Scientist: A loop aspartate stands out in this mostly helical site on a site-specific integrase from Lactococcus formosensis.

The target sequence is: MEISIQSAIQEMLFDNKARGLSKNTIIFREKILKVFSVFLCQNDILNINEIKPIHVKQYLVNRLEYGYSETSVNAHLRDIRALFA

The starting antibody Fv is: VH: EVQLVESGGGLVQPGGSLRLSCSASGFTFSDYQMHWVRQVPGKGLVWISFTMGWVDITAYADSVRGRFIISRDNAKNTLYLEMNNLRGEDTAVYYCARRSRGLADWGQGTLVTVSS VL: DIQLTQSPDSLAVSLGERATINCKSSQSVLSRNNGKNALNWYQQRPGQPPRLLIHWASNRASGVPDRFSGSGFGTDFTLTITSLQAEDVAIYYCQQMVVLPPTFGQGTKLEIK

Predicted structure:
């Protein structure tokens, strides 16, 4: 069956710990990816393989409209890209 | 197979309290929003509350805010609704539901009757 | 809150014929996030919990027969049931999930004529 977005996030964070990323980096990344996952859930995207580039674009536009800075949004994009690396 | 089983309904006097439970199986519980929806016998559906599974976000209908508390125990695969200061208008069948695409999975419901 | 008004409140349709149920919302249910209408349809047979039929206005849920279809945009939506069968006797509800609180229409009772 398909891998859930939450499971994919947890696997990535575990891999980050195993590779030696700092605790603060992992905590910050987790916060960003959880916000992204809430957005996806609100749009009924539940599995990692259902995420398309348009969904990421929609998310980033949503964050800019909500008032996030471009610097903050670029940090979000970086962490989202790591989920698919 | 997804299964949701509500329990804890019954007869209670106005001003009283009840705690409803919804036991879940057949899916990774913490991955899904869970909802409570009620239905007065012979009437339509009314949304009550939801809680997220992986972040601490809840929401309530205005008619129950401050009186009802939704919670979940992901280790026990159980959703709860604590109902306080119950009123006659709270008499209904209470369903738990899992959100996937829409509210795709529902329990059979548990009846709460608030009567003197 | 977004109010959903269904029409008619009840209808009777002969076996094998087409039933049409309408849902109007007081505000658009179009999600700015994805450009789709957050409008669902549910069937509730007597003595049973609701069953999801349609999500995002026009997508059939798993296991729902082809004779059920949804359409519409913005504020006006339609559930169509073709080749009506005896097991389709139920109350049908529309629901929006674009804004909190999620709200349901008042229901439409479908009977066999």
């Amino acid at each position: 069956m398909e891998i859930s977005i939450q499971s994919a996030i947890q696997e990535m964070l575990f891999d980050n710990k195993a590779r030696g990323l700092s605790k603060n980096t992992i905590i910050f990344r987790e916060k960003i990816l959880k916000v992204f996952s809430v957005f996806l859930c609100q749009n009924d995207i539940l599995n990692i393989n259902e995420i398309k580039p348009i969904h990421v674009k929609q998310y980033l536009v949503n964050r800019l409209e909500y008032g996030y800075s471009e610097t903050s949004v670029n940090a979000h994009l970086r962490d989202i890209r790591a989920l698919f690396a | 197979e997804v299964q949701l089983v509500e329990s804890g309904g019954g007869l209670v006097q106005p001003g009283g309290s009840l705690r409803l439970s919804c036991s879940a199986s057949g899916f990774t519980f913490s991955d899904y929003q869970m909802h409570w929806v009620r239905q007065v016998p012979g009437k339509g559906l009314v949304w009550i509350s939801f809680t997220m599974g992986w972040v601490d976000i809840t929401a309530y209908a205005d008619s129950v805010r401050g009186r009802f508390i939704i919670s979940r125990d992901n280790a026990k695969n159980t959703l709860y609704l604590e109902m306080n200061n119950l009123r006659g208008e709270d008499t209904a069948v209470y369903y738990c539901a899992r959100r996937s695409r829409g509210l795709a999975d529902w329990g059979q419901g548990t009846l709460v009757t608030v009567s003197s | 809150d977004i109010q959903l008004t269904q029409s008619p409140d009840s209808l009777a349709v002969s076996l094998g014929e087409r039933a049409t149920i309408n849902c109007k919302s007081s505000q658009s249910v179009l999600s700015r996030n994805n450009g789709k209408n957050a409008l669902n349809w549910y069937q509730q047979r007597p003595g049973q919990p609701p069953r999801l039929l349609i999500h995002w206005a026009s997508n059939r849920a798993s296991g729902v027969p082809d004779r059920f279809s949804g359409s519409g945009f913005g504020t006006d939506f339609t559930l169509t049931i073709t080749s009506l069968q005896a097991e389709d006797v139920a109350i049908y509800y529309c629901q929006q999930m674009v804004v909190l609180p999620p709200t349901f229409g008042q229901g439409t009772k479908l009977e066999i004529k």

Colleague: Nothing here is measured; all structures and effects are predicted. Numbering is sequential along each chain, with HC and LC marking the antibody's heavy and light chains; unmarked residues are the target's. That aspartate, Asp44, meets HC Arg99, HC Arg101, HC Gly102 and LC Trp56.

Scientist: Does aspartate in place of LC Asn33, with arginine in place of LC Met97, cost us any binding?

Colleague: No, predicted binding rises greatly, making this the current lead. LC Asp33 keeps the asparagine's contact with Phe39 and backbone hydrogen bond to Gln58, and adds a hydrogen bond to Asn43. LC Arg97 bonds to the Gln42 backbone, whereas methionine had no lasting contact. Either mutation could be responsible.

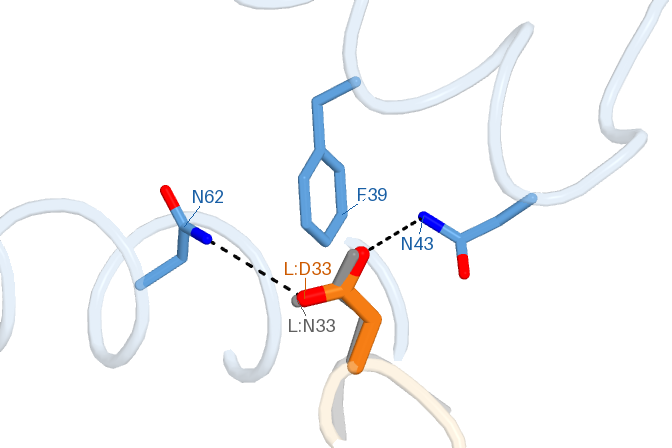
Aspartate (orange) in place of LC Asn33 (gray), with target Phe39, Asn43 and Asn62 in blue. The close-ups each come from a single predicted structure, whose polar contacts are dashed; the description keeps to bonds found in a majority of the models.

Scientist: Rate phenylalanine in place of HC Val55, with threonine, glutamate and aspartate in place of LC Ser31, Asp33 and Asn34: helps, hurts, or neutral?

Colleague: It hurts badly in the prediction, and no reliable arrangement emerges. LC Asp33 and LC Asn34 both hydrogen-bonded to Asn43; lengthening one and charging the other may spoil that fit.

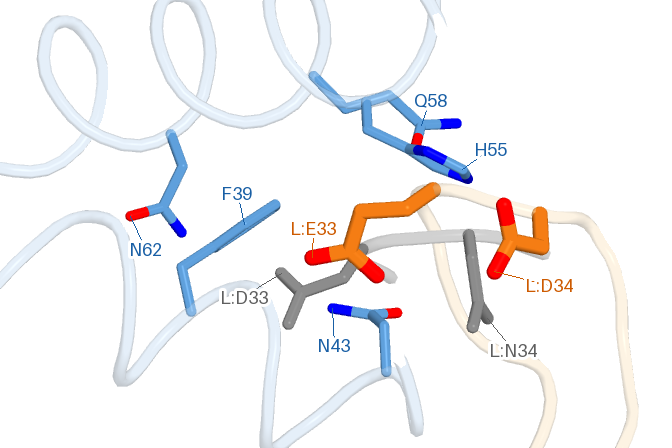
Glutamate and aspartate in place of LC Asp33 and Asn34, with target Phe39, Asn43 and Gln58.

Scientist: Which direction does binding move with isoleucine and glutamate in place of HC Gln33 and Val55, and asparagine and histidine in place of LC Asp33 and Asn34?

Colleague: Steeply downward, as modelled, with the new contacts uncertain. HC Val55 lay against Lys34 and Val38, and a charge may sit poorly beside the nonpolar Val38.

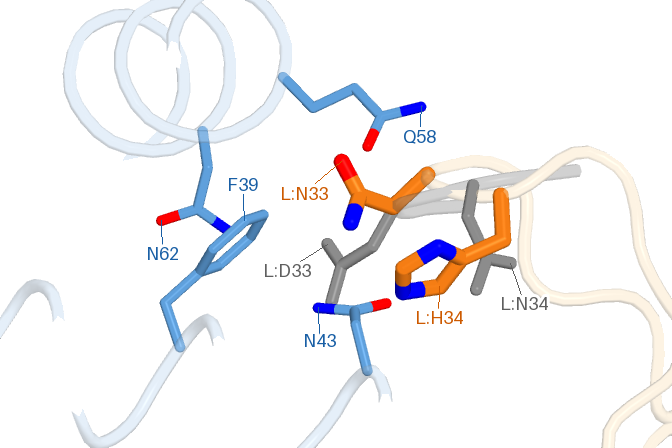
Asparagine and histidine in place of LC Asp33 and Asn34, overlaid on the earlier pose with target Phe39 and Asn43.

Scientist: Is binding lost with lysine in place of HC Leu103, and asparagine, methionine and leucine in place of LC Asp33, Arg97 and Val98?

Colleague: Yes, predicted binding declines sharply, leaving no dependable pose. This undoes both mutations in the current lead, probably sacrificing their bonds to Asn43 and Gln42. The other two positions had no persistent target contact.

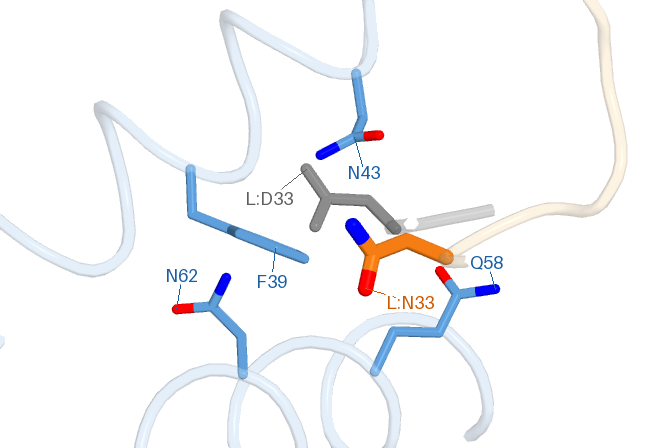
Asparagine in place of LC Asp33, overlaid on the earlier pose with target Phe39, Asn43 and Gln58.

Scientist: Does isoleucine in place of HC Asp31, with asparagine in place of LC Asp33, cost us anything?

Colleague: Yes, much predicted binding is lost. Isoleucine rests against Gln6 but cannot replace aspartate's hydrogen bond to Ser4. LC Asn33 stays on Phe39, bonding to Asn62 instead of Asn43 and Gln58. Both polar losses may matter.

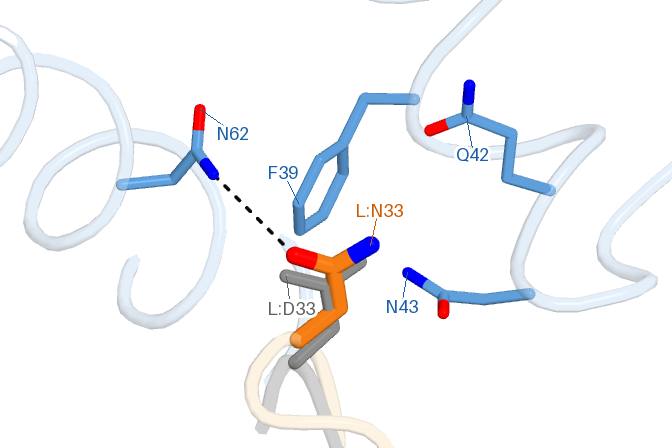
Asparagine in place of LC Asp33, with target Phe39, Asn43 and Asn62.

Scientist: How do you rate leucine in place of HC Asp31, with phenylalanine, tyrosine and phenylalanine in place of LC Ser31, Asn34 and Arg97?

Colleague: It is predicted to hurt greatly, and the antibody's placement is unclear. The side chains that bonded to Ser4, Asn43 and Gln42 all become greasier, which probably suits those polar partners poorly.

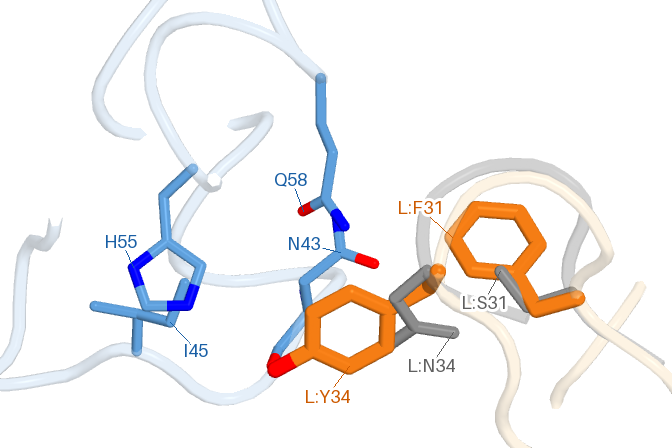
Phenylalanine and tyrosine in place of LC Ser31 and Asn34, overlaid on the earlier pose with target Asn43, Ile45 and His55.

Scientist: Which way does binding move with tyrosine in place of HC Arg99 and glutamine in place of LC Trp56?

Colleague: Far downward in the prediction, without a trustworthy structure. Arginine formed a salt bridge with Asp44, while tryptophan covered and hydrogen-bonded to it. The replacements offer neither that charge nor the indole ring, a plausible cause.

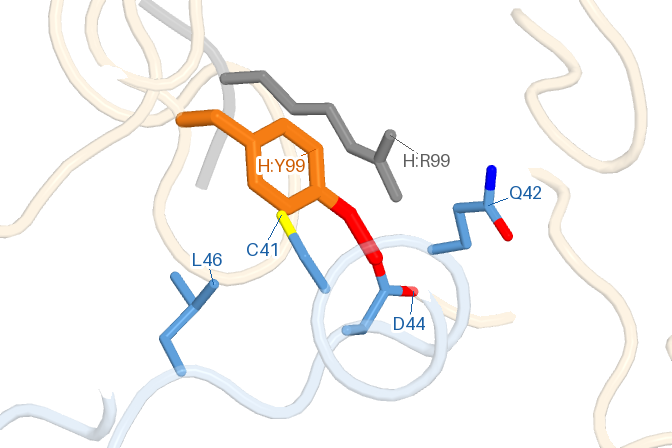
Tyrosine in place of HC Arg99, with target Cys41, Gln42 and Asp44.

Scientist: Is binding lost with phenylalanine, lysine and asparagine in place of HC Trp54, Arg99 and Arg101, and methionine in place of LC Ser31?

Colleague: Yes, computed binding falls heavily, and the new contacts are unresolved. Phenylalanine cannot donate tryptophan's hydrogen bond to Ser37, and asparagine cannot replace HC Arg101's salt bridge with Glu50. No single mutation can be blamed, though.

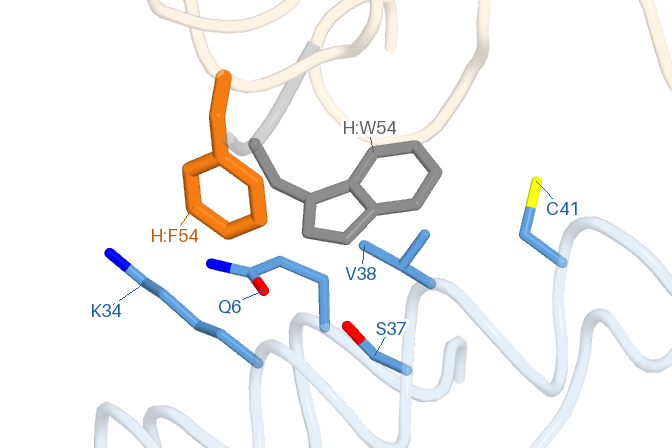
Phenylalanine in place of HC Trp54, overlaid on the earlier pose with target Gln6, Ser37 and Cys41.

Scientist: Is there a cost to leucine and glutamine in place of HC Trp54 and Val55, with tyrosine and histidine in place of LC Asn34 and Arg97?

Colleague: Yes, a large predicted loss, with no settled pose. The original HC pair covered the helix from Lys34 to Cys41. A smaller leucine and a polar glutamine may cover it less well.

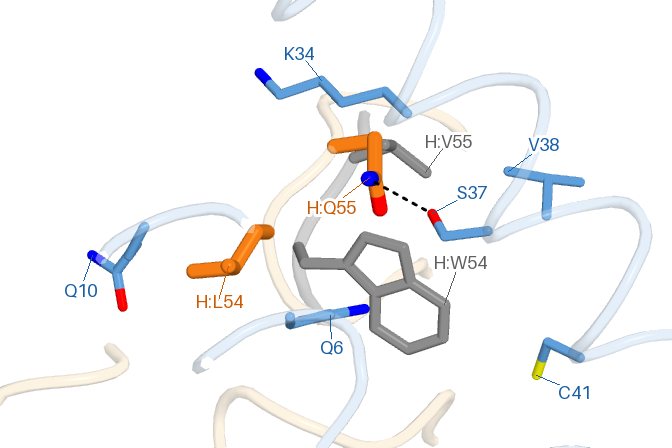
Leucine and glutamine in place of HC Trp54 and Val55, with target Lys34, Ser37, Val38 and Cys41.

Scientist: Rate proline in place of HC Gly102, with arginine in place of LC Trp56.

Colleague: It hurts severely, as computed, and the geometry is uncertain. Arginine might seem a natural partner for Asp44, but it gives up tryptophan's broad face against Asn43 and Asp44. Proline may also constrain the HC loop.

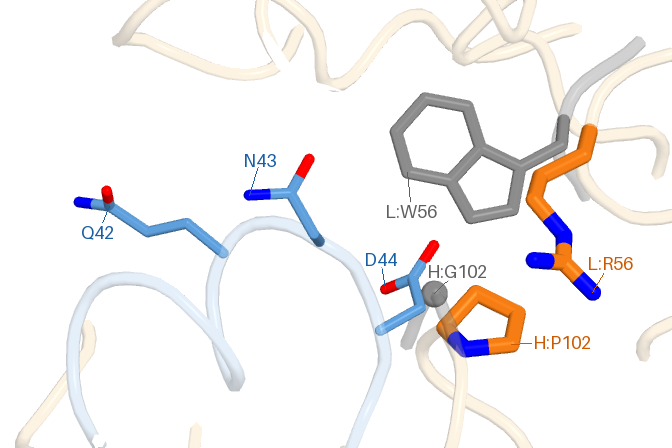
Arginine in place of LC Trp56 and proline in place of HC Gly102, with target Gln42, Asn43 and Asp44.

Scientist: Where does binding go with glycine and proline in place of HC Asp31 and Gly102?

Colleague: Sharply downward, by prediction. Glycine loses the bond to Ser4, and HC Ile57 comes off Val38, although HC Tyr32 gains contact with Leu46. Proline only grazes Asp44, as its predecessor did, so the contacts leave its role unexplained.

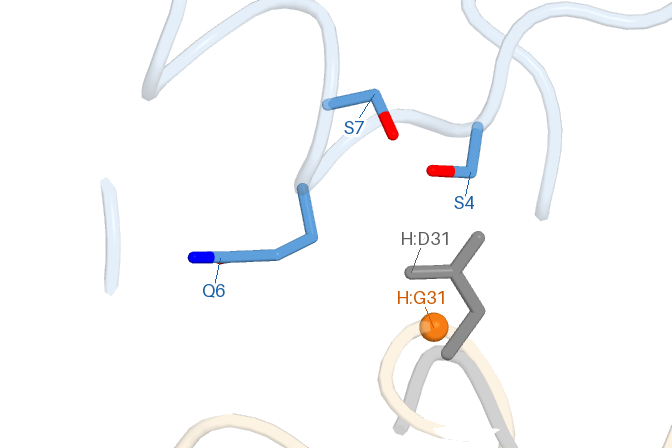
Glycine in place of HC Asp31, with target Ser4, Gln6 and Ser7.

Scientist: Is binding lost with glycine and phenylalanine in place of HC Asp31 and Ile57?

Colleague: Yes, modelled binding declines greatly. Glycine again gives up Ser4, merely brushing Gln6. Phenylalanine, though larger, fails to keep isoleucine's contact with Val38. Either loss could contribute.

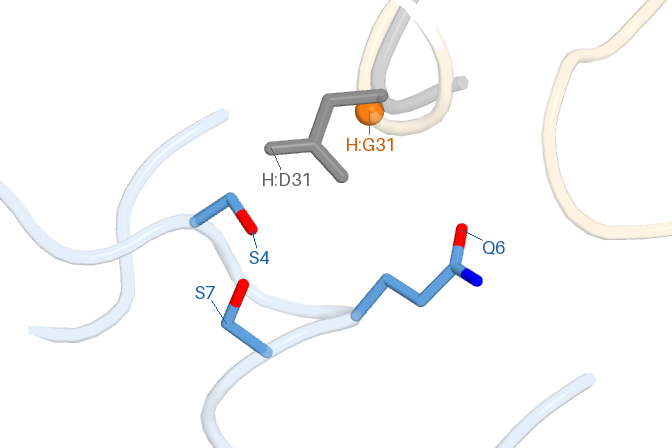
Glycine in place of HC Asp31, shown with target Ser4, Gln6 and Ser7.

Scientist: Do glutamine and histidine in place of HC Val55 and Arg99, with asparagine and phenylalanine in place of LC Asp33 and Asn34, cost us binding?

Colleague: Yes, predicted binding drops. Glutamine leaves Lys34 and Val38, and histidine hydrogen-bonds to Asp44 without a salt bridge. LC Phe34 lies against Phe39, Gln42 and Asn43, but both LC positions lose their bonds to Asn43. The added packing apparently cannot compensate.

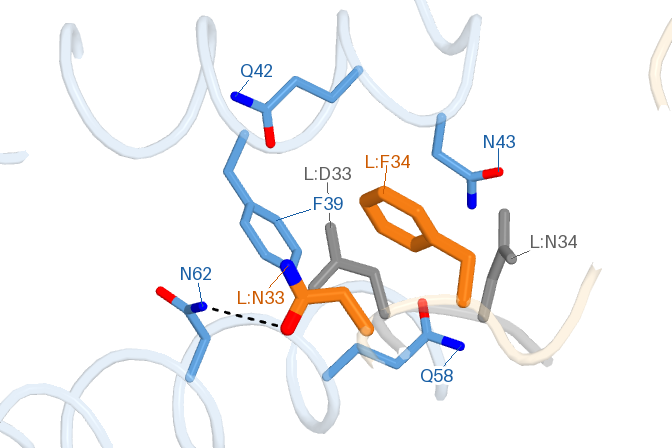
Asparagine and phenylalanine in place of LC Asp33 and Asn34, with target Phe39, Gln42 and Asn43.

Scientist: Rate tyrosine and threonine in place of HC Met52 and Ile57, with glutamine and tyrosine in place of LC Asn34 and Arg97.

Colleague: This design hurts expected binding badly. HC Tyr52 keeps Val38 and Cys41, and LC Gln34 bonds to Gln58 as well as Asn43. However, threonine loses Val38, LC Tyr97 trades the Gln42 backbone for Asp44, and LC Asp33 loses its bond to Asn43. Those losses may outweigh the new bonds.

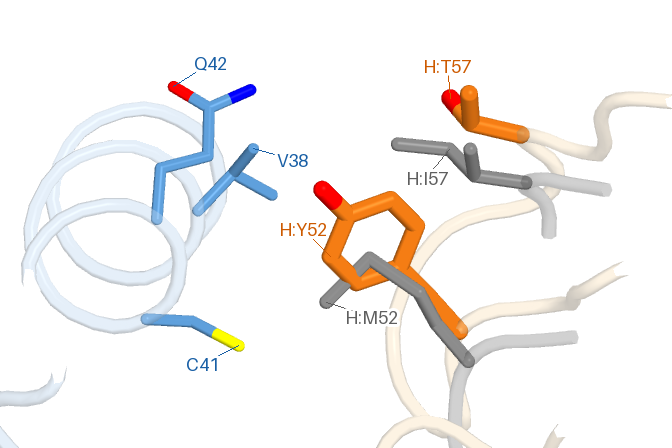
Tyrosine and threonine in place of HC Met52 and Ile57, with target Val38, Cys41 and Gln42.

Scientist: Which direction does binding move with lysine, lysine and glycine in place of HC Ile57, Arg99 and Ser100, and aspartate in place of LC Leu100?

Colleague: Upward in the prediction, so this becomes the current lead. HC Lys99 keeps the Asp44 salt bridge and the bond to the Cys41 backbone, losing the Gln42 bond but nestling against Cys41. HC Lys57 only skims Val38, HC Gly100 remains peripheral, and LC Asp100, like the leucine, makes no stable contact. The contacts do not clearly explain the gain.

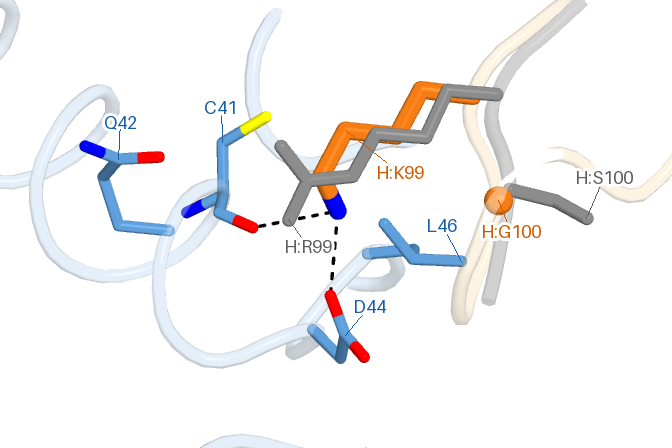
Lysine and glycine in place of HC Arg99 and Ser100, with target Cys41, Gln42, Asp44 and Leu46.

Scientist: Which design is best overall?

Colleague: That one, which also carries LC Asp33 and LC Arg97 forward. It is predicted to bind far better than the start, with moderate confidence in its interface.

Its sequence is: VH: EVQLVESGGGLVQPGGSLRLSCSASGFTFSDYQMHWVRQVPGKGLVWISFTMGWVDKTAYADSVRGRFIISRDNAKNTLYLEMNNLRGEDTAVYYCARKGRGLADWGQGTLVTVSS VL: DIQLTQSPDSLAVSLGERATINCKSSQSVLSRDNGKNALNWYQQRPGQPPRLLIHWASNRASGVPDRFSGSGFGTDFTLTITSLQAEDVAIYYCQQRVVDPPTFGQGTKLEIK

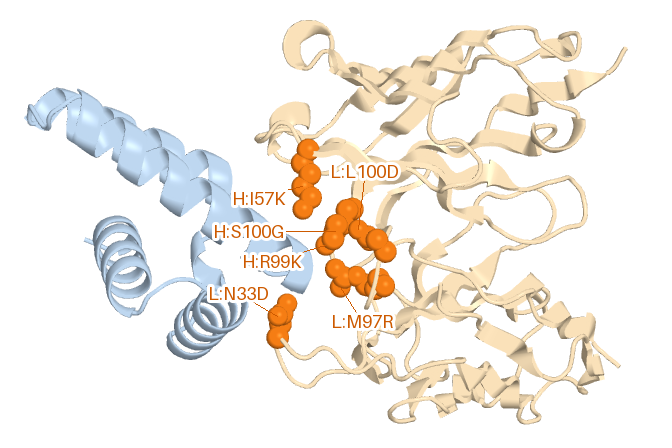
The final complex, with the target pale blue, the antibody pale orange and side chains differing from the start as orange spheres.

Scientist: What does this target want from a binder?

Colleague: The predictions favor positive charge around Asp44. HC Lys99 and LC Arg97 both form salt bridges with it in the final design while bonding to nearby backbone, and LC Trp56 adds an aromatic face and a hydrogen bond. HC Arg101 pairs with Glu50, and LC Arg32 with Glu65.

They favor nonpolar cover around Val38 and Cys41 from HC Met52, Trp54 and Val55, with the tryptophan also bonding to Ser37. Short polar side chains complete the interface: HC Asp31 for Ser4, and LC Asp33 and Asn34 for Asn43.

They argue against removing those hydrogen bonds, swapping the short polar residues for greasy ones, or giving up either tryptophan or the charges near Asp44. Since the mutations always come in groups, each preference remains an inference.